Exploring a minibinder against an ethanolamine utilization protein

The target, an ethanolamine utilization protein from Coriobacteriales (possibly a single domain of it): MSTKRLMVIGLDGSGKSTLADLVEGGESNHAHREDCYYRERCFEVPGRYIENHWMHSIIIMLAQNQASSMLMLLDGSTCESFYSSGYARAFTCPCLGVLTKAPADADARAKGIAKLEAAGCTEILCVSTETGEGVGELLDWVAARM

The starting design, an 86-residue minibinder: QRLLIMNMKTVYRDAIAEVDKESDPDKLEEIRDNLEVARRTIVMLFRNRGISEEYIEKHLRYIKLMVKAAFEGDPELALEYLEKLN

Co-folded model of the target and the binder:
């Protein structure tokens, strides 16, 4: 059995690969196995699993089998969410909601946070790799659960 | 193993419903492609959990029949094939 990894979910373009690189300590090799992208410490689930609600249970299956913790990403620049109400509560591993590309505008930020809260996230970070906001806290959160 | 099979059935039941309500040929083809991806992912998870190759072979046979029935507009027949996987 493989060692369990950090699972990273979110729409394509929401920053999954960028955050995965940060968790790995910079650029890292990855393998495309059975549609997911696996690295040493994490794996990314393709965004189509989020876009298609009938596939959401596959993500639960992946987490149950392969995840020690997870990041649930929402792109703060679009605030487009496909997460069902309370979806995060279906996961038994620790789950961090991440508002990526965190907007400076307070109303846009609050809207994104509210969507992650509605999705069932109880821990939420706003992260911007452009400004560095939240990156240290995200890495601390991940390291504590590895 | 029972939880994994139950989750698998939920995925396919929801997919059958999605196919049944969709009429756009391009979106139907997208669902078909994603069903192929789902099938491969589920088989990997079955193997990782030690589900027998005998069951996996049965799974592949019935999922093929299920998909055909669903895309031919017979969701009840598709569900019948799915329910043979216990």

The site is a largely helical stretch of the target from Arg48 to Gln66, together with nearby Arg33, Glu34 and Asp35. It mixes charged and polar groups with greasy side chains such as Trp54, Ile58, Met61 and Leu62, and the binder meets it with its first two helices. All structures and binding effects here are model predictions, not experimental findings.

Substitutions are always in the binder. Each mutant is compared with the parent sequence, the best design so far, which stays in place unless a replacement is named.

1. Q: Binder Leu45, in helix 2, lies against target Met61, Leu62, Asn65 and Gln66. What does L45A do?
A: Predicted binding is greatly reduced, and the model finds no reliable placement for the binder. Alanine's methyl group probably cannot fill the space that leucine occupies beside the target's two hydrophobic side chains.

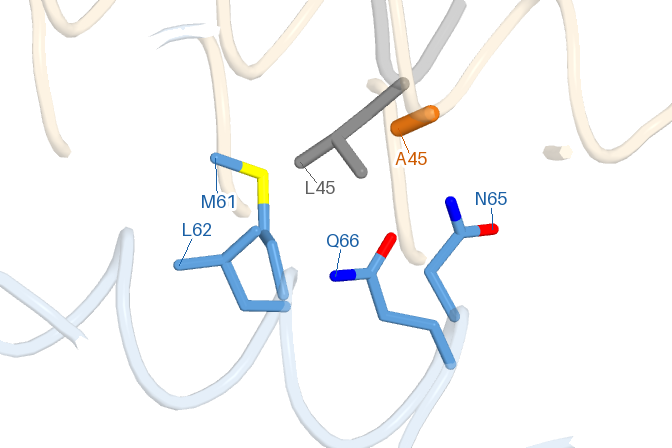
L45A beside target Met61, Leu62, Asn65 and Gln66, with the old side chain gray, the new one orange and target residues blue. Here and below, any dashes link polar atoms that lie close in one sampled model; a bond that most other predictions lack is treated as absent in the text.

2. Q: Binder Val11 touches target Trp54, Ser57 and Ile58, while Glu18 meets the same tryptophan and Arg40 grazes target Glu34. How does V11S+E18D+R40Y fare?
A: Predicted binding is essentially unchanged. Ser11 still touches target Trp54 and Ile58 and hydrogen-bonds to the tryptophan's backbone, perhaps offsetting the lost hydrophobic surface. Binder Asp18 and Tyr40 hardly reach the target.

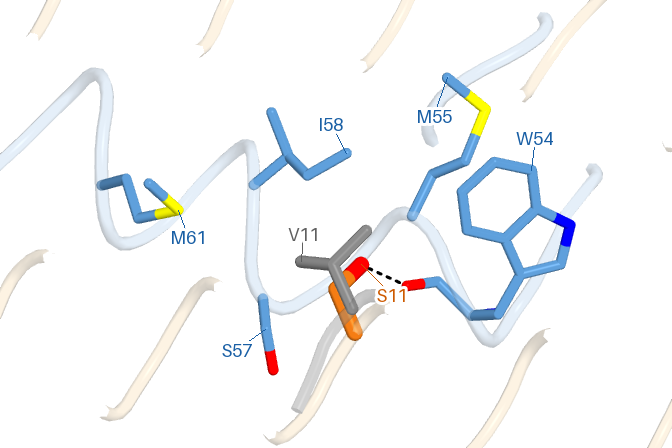
V11S with target Trp54, Ser57, Ile58 and Met61.

3. Q: Binder Asn34 hydrogen-bonds to target Arg48 and rests against Trp54 and Met55. What happens with N34Q?
A: The mutant comes out behind in the prediction. Glutamine keeps the Trp54 and Met55 contacts but loses the bond to Arg48. Binder Val37 and Thr41 also let go of target Tyr49, although binder Arg40 gains a salt bridge to target Glu34. The extra methylene seems to push the amide out of position.

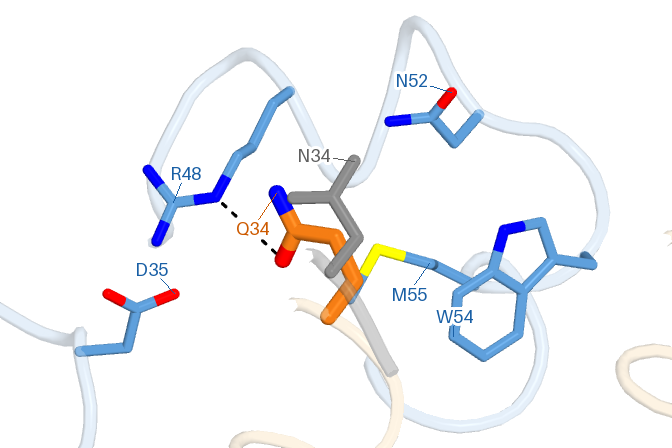
N34Q with target Arg48, Asn52, Trp54 and Met55.

4. Q: Binder Ala15, in helix 1, sits against target Trp54. What is the effect of A15K?
A: It is expected to hurt badly, and no convincing complex emerges. A long, charged lysine probably has no room where a methyl group meets the indole ring.

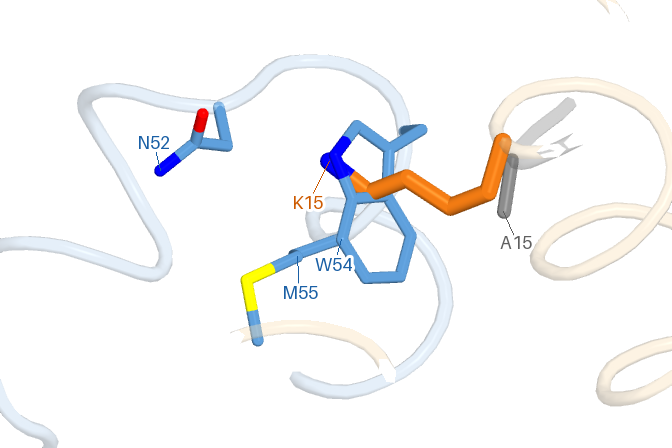
A15K near target Asn52, Trp54 and Met55, with the mutant overlaid on the parent's pose.

5. Q: Binder Thr41 touches target Leu62 and hydrogen-bonds to Tyr49 and the backbone of Glu34. How does T41I compare?
A: The prediction is about level. Isoleucine gives up the hydrogen bonds but fits against target Glu34, Tyr49, Ile58 and Leu62, while binder Val37 and Ala38 lose contact with target Tyr49 and Trp54, respectively. Added hydrophobic contact appears to balance the losses.

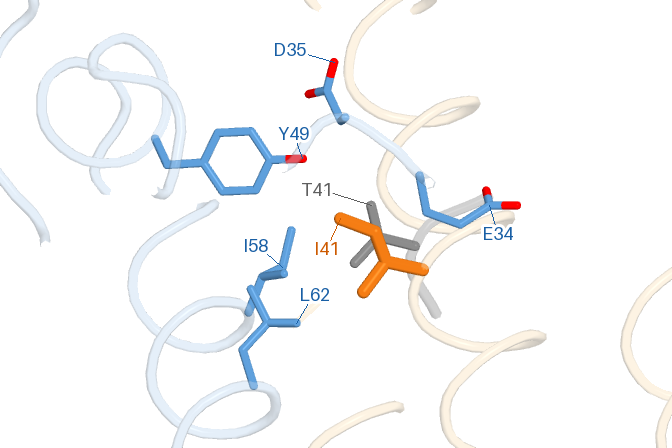
T41I among target Glu34, Tyr49, Ile58 and Leu62.

6. Q: Binder Glu18 touches target Trp54, Leu45 covers the Met61/Leu62 patch, and Arg49 hydrogen-bonds to target Asn65. What comes of E18Q+L45F+R49K?
A: Predicted binding drops sharply, leaving no trustworthy pose. A rigid phenyl ring may fit poorly in leucine's place, but the other two substitutions could also contribute.

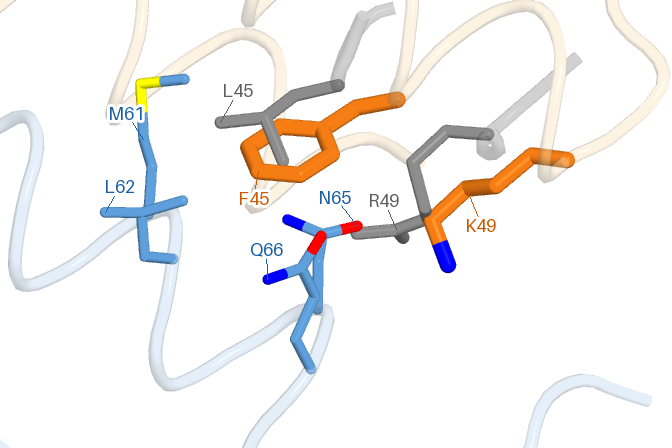
L45F and R49K beside target Met61, Leu62, Asn65 and Gln66.

7. Q: Binder Val37, in helix 2, leans on target Asp35 and Tyr49. What does V37P change?
A: Predicted binding is improved, and this becomes the parent sequence. Pro37 keeps only the Asp35 contact, while binder Ile31 now reaches target Trp54. Proline usually disturbs a helix, so a small bend might seat this one better, though the contacts do not settle the reason.

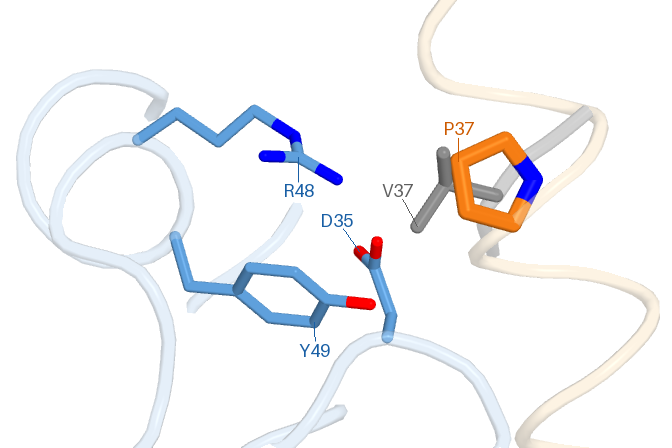
V37P near target Asp35, Arg48 and Tyr49.

8. Q: Binder Met8 brushes target Met61, Ile31 touches Trp54, and Leu45 lies against Met61 and Leu62. Where does M8A+I31M+L45Y land?
A: It comes out far behind in the prediction, without a dependable binding mode. Tyrosine may be too bulky for position 45, echoing the phenylalanine mutant, but again the substitution is not isolated.

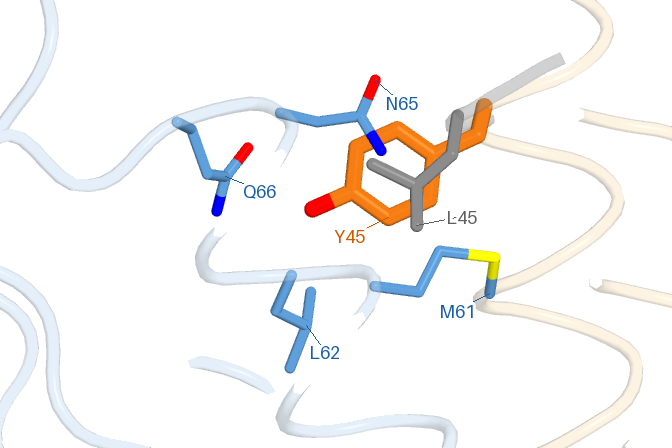
L45Y with target Met61, Leu62, Asn65 and Gln66.

9. Q: Binder Asn48 only skims target Ser2 and Gln66, and binder Gln1, Glu57 and Leu60 make no lasting target contact. What about Q1N+N48E+E57K+L60E?
A: The set is expected to help, and all four substitutions enter the parent sequence. Binder Glu48 forms a salt bridge with target Arg33 and hydrogen bonds with Asn65 and Gln66, and the backbone of binder Leu45 now bonds to Asn65 too. The other three stay off the interface. The new polar network is a plausible explanation, although N48E is never tested alone.

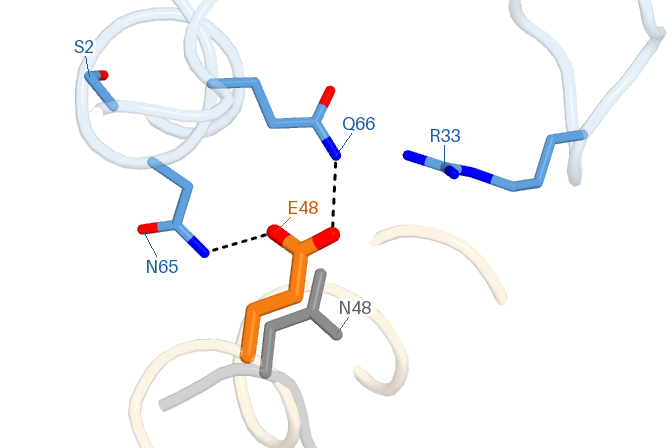
N48E with target Ser2, Arg33, Asn65 and Gln66.

10. Q: Binder Val11 and Glu18 both touch target Trp54, and Leu45 meets Met61, Leu62, Asn65 and Gln66. What follows from V11Y+E18D+L45A?
A: Predicted binding is much reduced, and the model cannot place the binder with confidence. L45A did this by itself earlier and may be sufficient here, so little can be concluded about tyrosine at binder position 11.

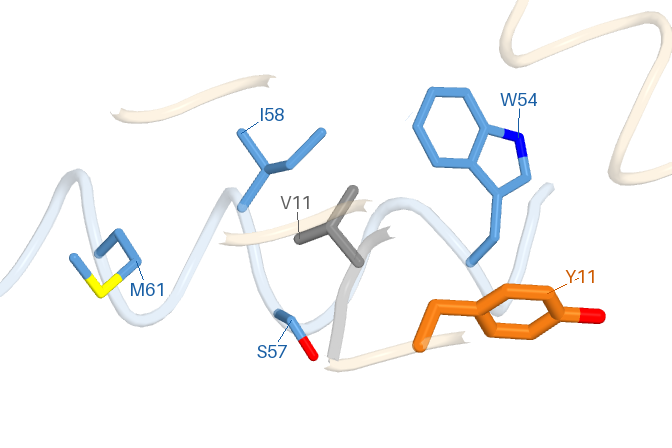
V11Y beside target Trp54, Ser57, Ile58 and Met61.

11. Q: Binder Leu4 touches target Met61, Glu18 touches Trp54, Asn34 bonds to Arg48, and Met44 rests on target Glu34. How does L4Y+E18D+N34D+M44F do?
A: Predicted binding stays about the same. Binder Asp34, similar in length to asparagine, makes a salt bridge with target Arg48 and a hydrogen bond with Asn52. Tyr4 bonds to target Asn65, Phe44 keeps its predecessor's contact, and Asp18 nearly loses Trp54. Binder Thr41 and Leu45 slip away from target Leu62 and Gln66, respectively, so gains and losses may cancel.

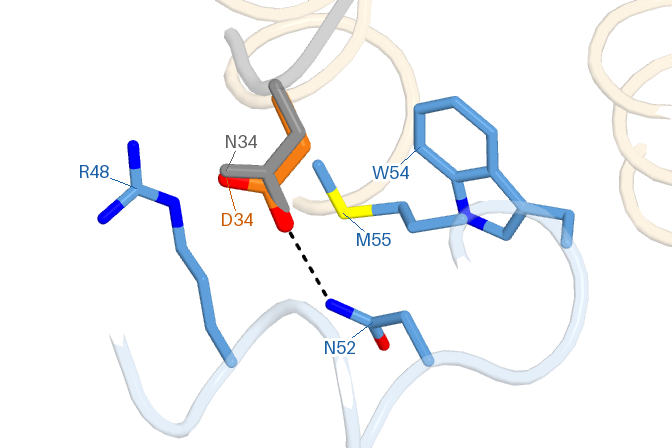
N34D with target Arg48, Asn52, Trp54 and Met55.

12. Q: The methyl group of binder Ala15 contacts target Trp54. What does A15P do there?
A: The mutant falls far behind in the prediction, with no credible pose. Proline removes a backbone hydrogen-bond donor and adds a ring, which may distort helix 1 or crowd the tryptophan. Together with the lysine result, this suggests a snug spot suited to alanine.

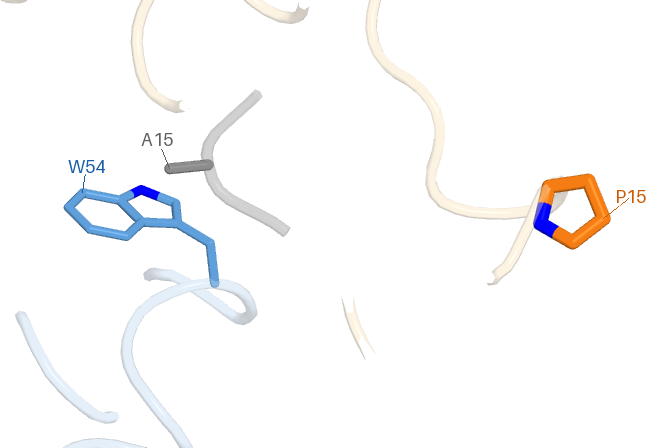
A15P next to target Trp54, with the mutant superimposed on the parent's pose.

13. Q: Binder Arg40 and Glu48 form salt bridges with target Glu34 and Arg33, respectively, while Thr41 touches target Leu62 and Arg49 bonds to Asn65. What is the result of R40Y+T41D+E48K+R49F?
A: Predicted binding is reduced. Both salt bridges disappear, and Phe49 touches target Asn65 without a hydrogen bond. Binder Asp41 bonds to target Cys36 and Tyr49 but sits near the negative Asp35, while binder Lys48 approaches the positive target Arg5. Repulsion probably contributes, though no single substitution can be blamed.

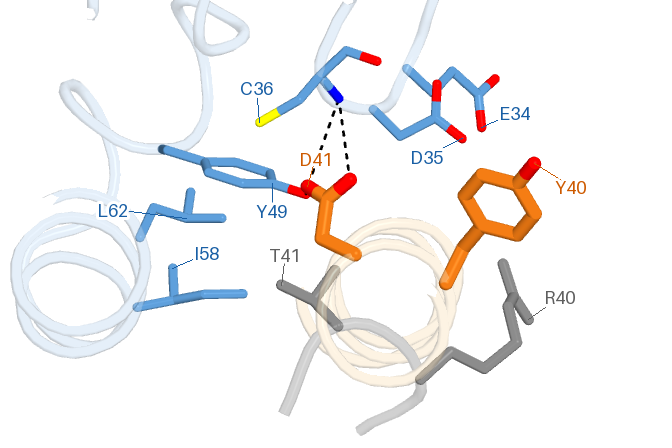
T41D and R40Y near target Glu34, Asp35, Cys36 and Tyr49.

14. Q: Binder Leu4 meets target Met61, while Glu18, Asn34 and Leu35 gather around target Trp54, with Asn34 also bonding to Arg48. How does L4I+E18Q+N34F+L35R turn out?
A: The combination is expected to hurt severely, and the binder's placement becomes uncertain. Phenylalanine cannot replace asparagine's hydrogen bond, and arginine brings length and charge to a hydrophobic contact. Either might matter, as might the other two substitutions.

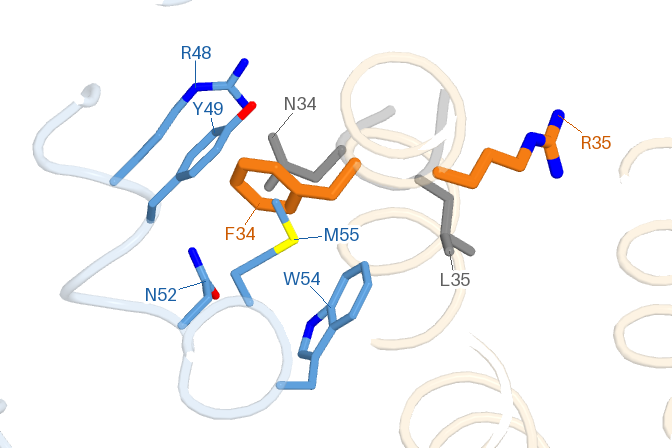
N34F and L35R with target Arg48, Tyr49, Trp54 and Met55.

15. Q: Binder Asp14, in helix 1, lies alongside target Trp54. What happens with D14N?
A: It comes out behind in the prediction. Asn14 still touches the tryptophan, but at the other end of the site binder Leu45 and Glu48 lose their hydrogen bonds to target Asn65. Removing the charge may shift the binder subtly, though the local contacts do not show why.

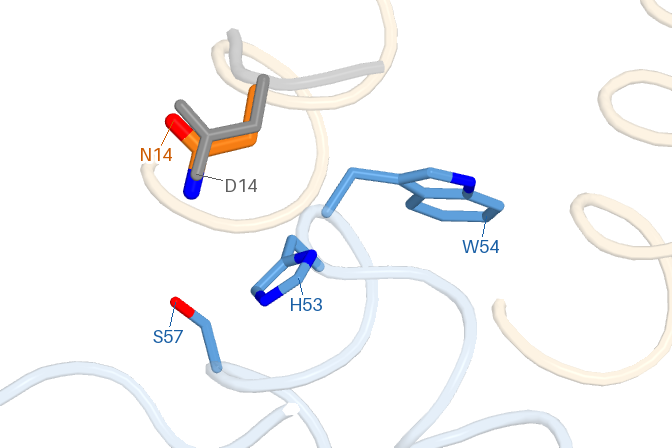
D14N beside target His53, Trp54 and Ser57.

16. Q: Binder Leu3 touches target Gln64, Asp14 touches Trp54, and Arg49 hydrogen-bonds to Asn65. How does L3I+D14H+R49F compare?
A: Predicted binding is greatly reduced. His14 keeps the tryptophan contact and bonds to target Ser57, but Ile3 and Phe49 scarcely reach their partners. The same Asn65 bonds vanish as with D14N, so losing both the aspartate and the arginine may compound the damage.

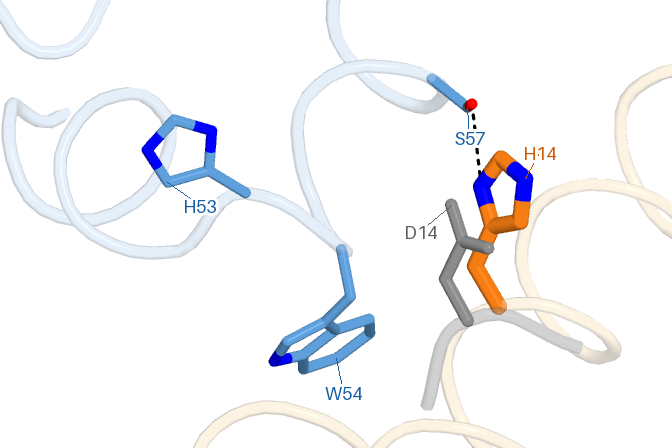
D14H with target His53, Trp54 and Ser57.

17. Q: Binder Leu35 rests against target Trp54, whereas binder Lys9 and His59 have no persistent target contact. What does K9L+L35I+H59F bring?
A: The mutant comes out ahead in the prediction and becomes the parent sequence. Ile35 keeps the tryptophan contact, while Leu9 and Phe59 remain off the interface. Binder Met8 now meets target Met61 and Glu18 bonds to the Trp54 backbone, although binder Glu30 sits near the like-charged target Glu51. Better packing within the binder could be responsible, but the credit cannot be divided.

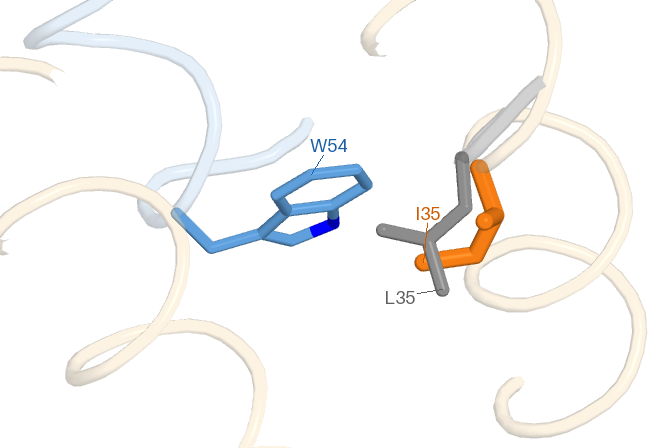
L35I against target Trp54.

18. Q: Binder Ala38 touches target Trp54, Thr41 bonds to Tyr49 and touches Leu62, and Leu45 covers Met61 and Leu62. What is the effect of A38S+T41S+L45Q?
A: Predicted binding falls steeply. Both serines make only glancing contact. Gln45 still meets target Met61 and Leu62, bonding to the latter's backbone, but loses Asn65 and Gln66. Binder Ile35 also leaves target Trp54. Together, these more polar side chains probably suit the greasy surface poorly.

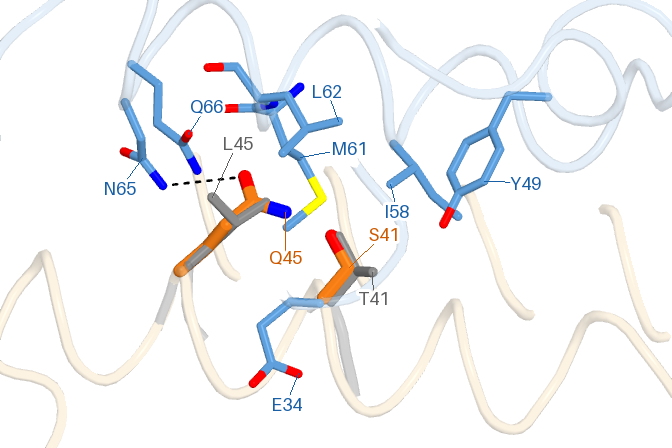
L45Q and T41S with target Tyr49, Ile58, Met61, Leu62 and Asn65.

The best design overall combines V37P, Q1N+N48E+E57K+L60E and K9L+L35I+H59F. It comes out far ahead of the start in the prediction, with a confidently modelled interface.

Its sequence: NRLLIMNMLTVYRDAIAEVDKESDPDKLEEIRDNIEPARRTIVMLFRERGISEEYIKKFERYIKLMVKAAFEGDPELALEYLEKLN

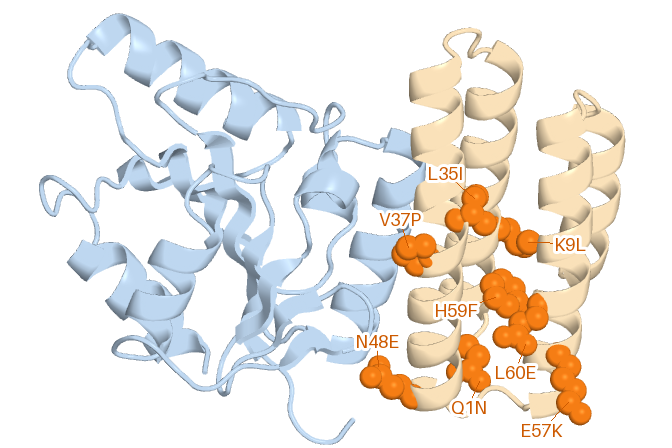
The final complex, with the target pale blue, the binder pale orange and side chains that differ from the start as orange spheres.

What does this target want from a binder? The predictions favor close cover of two hydrophobic patches. Target Trp54 is surrounded by binder Val11, Ala15, Ile31, Ile35 and Ala38, and alanine is preferred at 15 over lysine or proline. Target Met61 and Leu62 are met by binder Leu45, supported by Leu4, Met8, Thr41 and Ile42. Every mutant replacing Leu45 does far worse in the prediction, though only alanine is tested alone.

Around these patches, the predictions favor well-matched polar groups: a short asparagine, or possibly aspartate, at binder position 34 for target Arg48, glutamate at 48 for target Arg33 and Asn65, and arginine at 49 for Asn65. They also prefer aspartate at binder position 14 and proline at 37, for less obvious reasons, while 41 accepts threonine or isoleucine. They argue against shrinking Leu45, crowding Trp54 and lengthening binder residue 34, and, more tentatively, against aromatic or polar side chains at 45 and charges at 41 or 48 that face like charges on the target.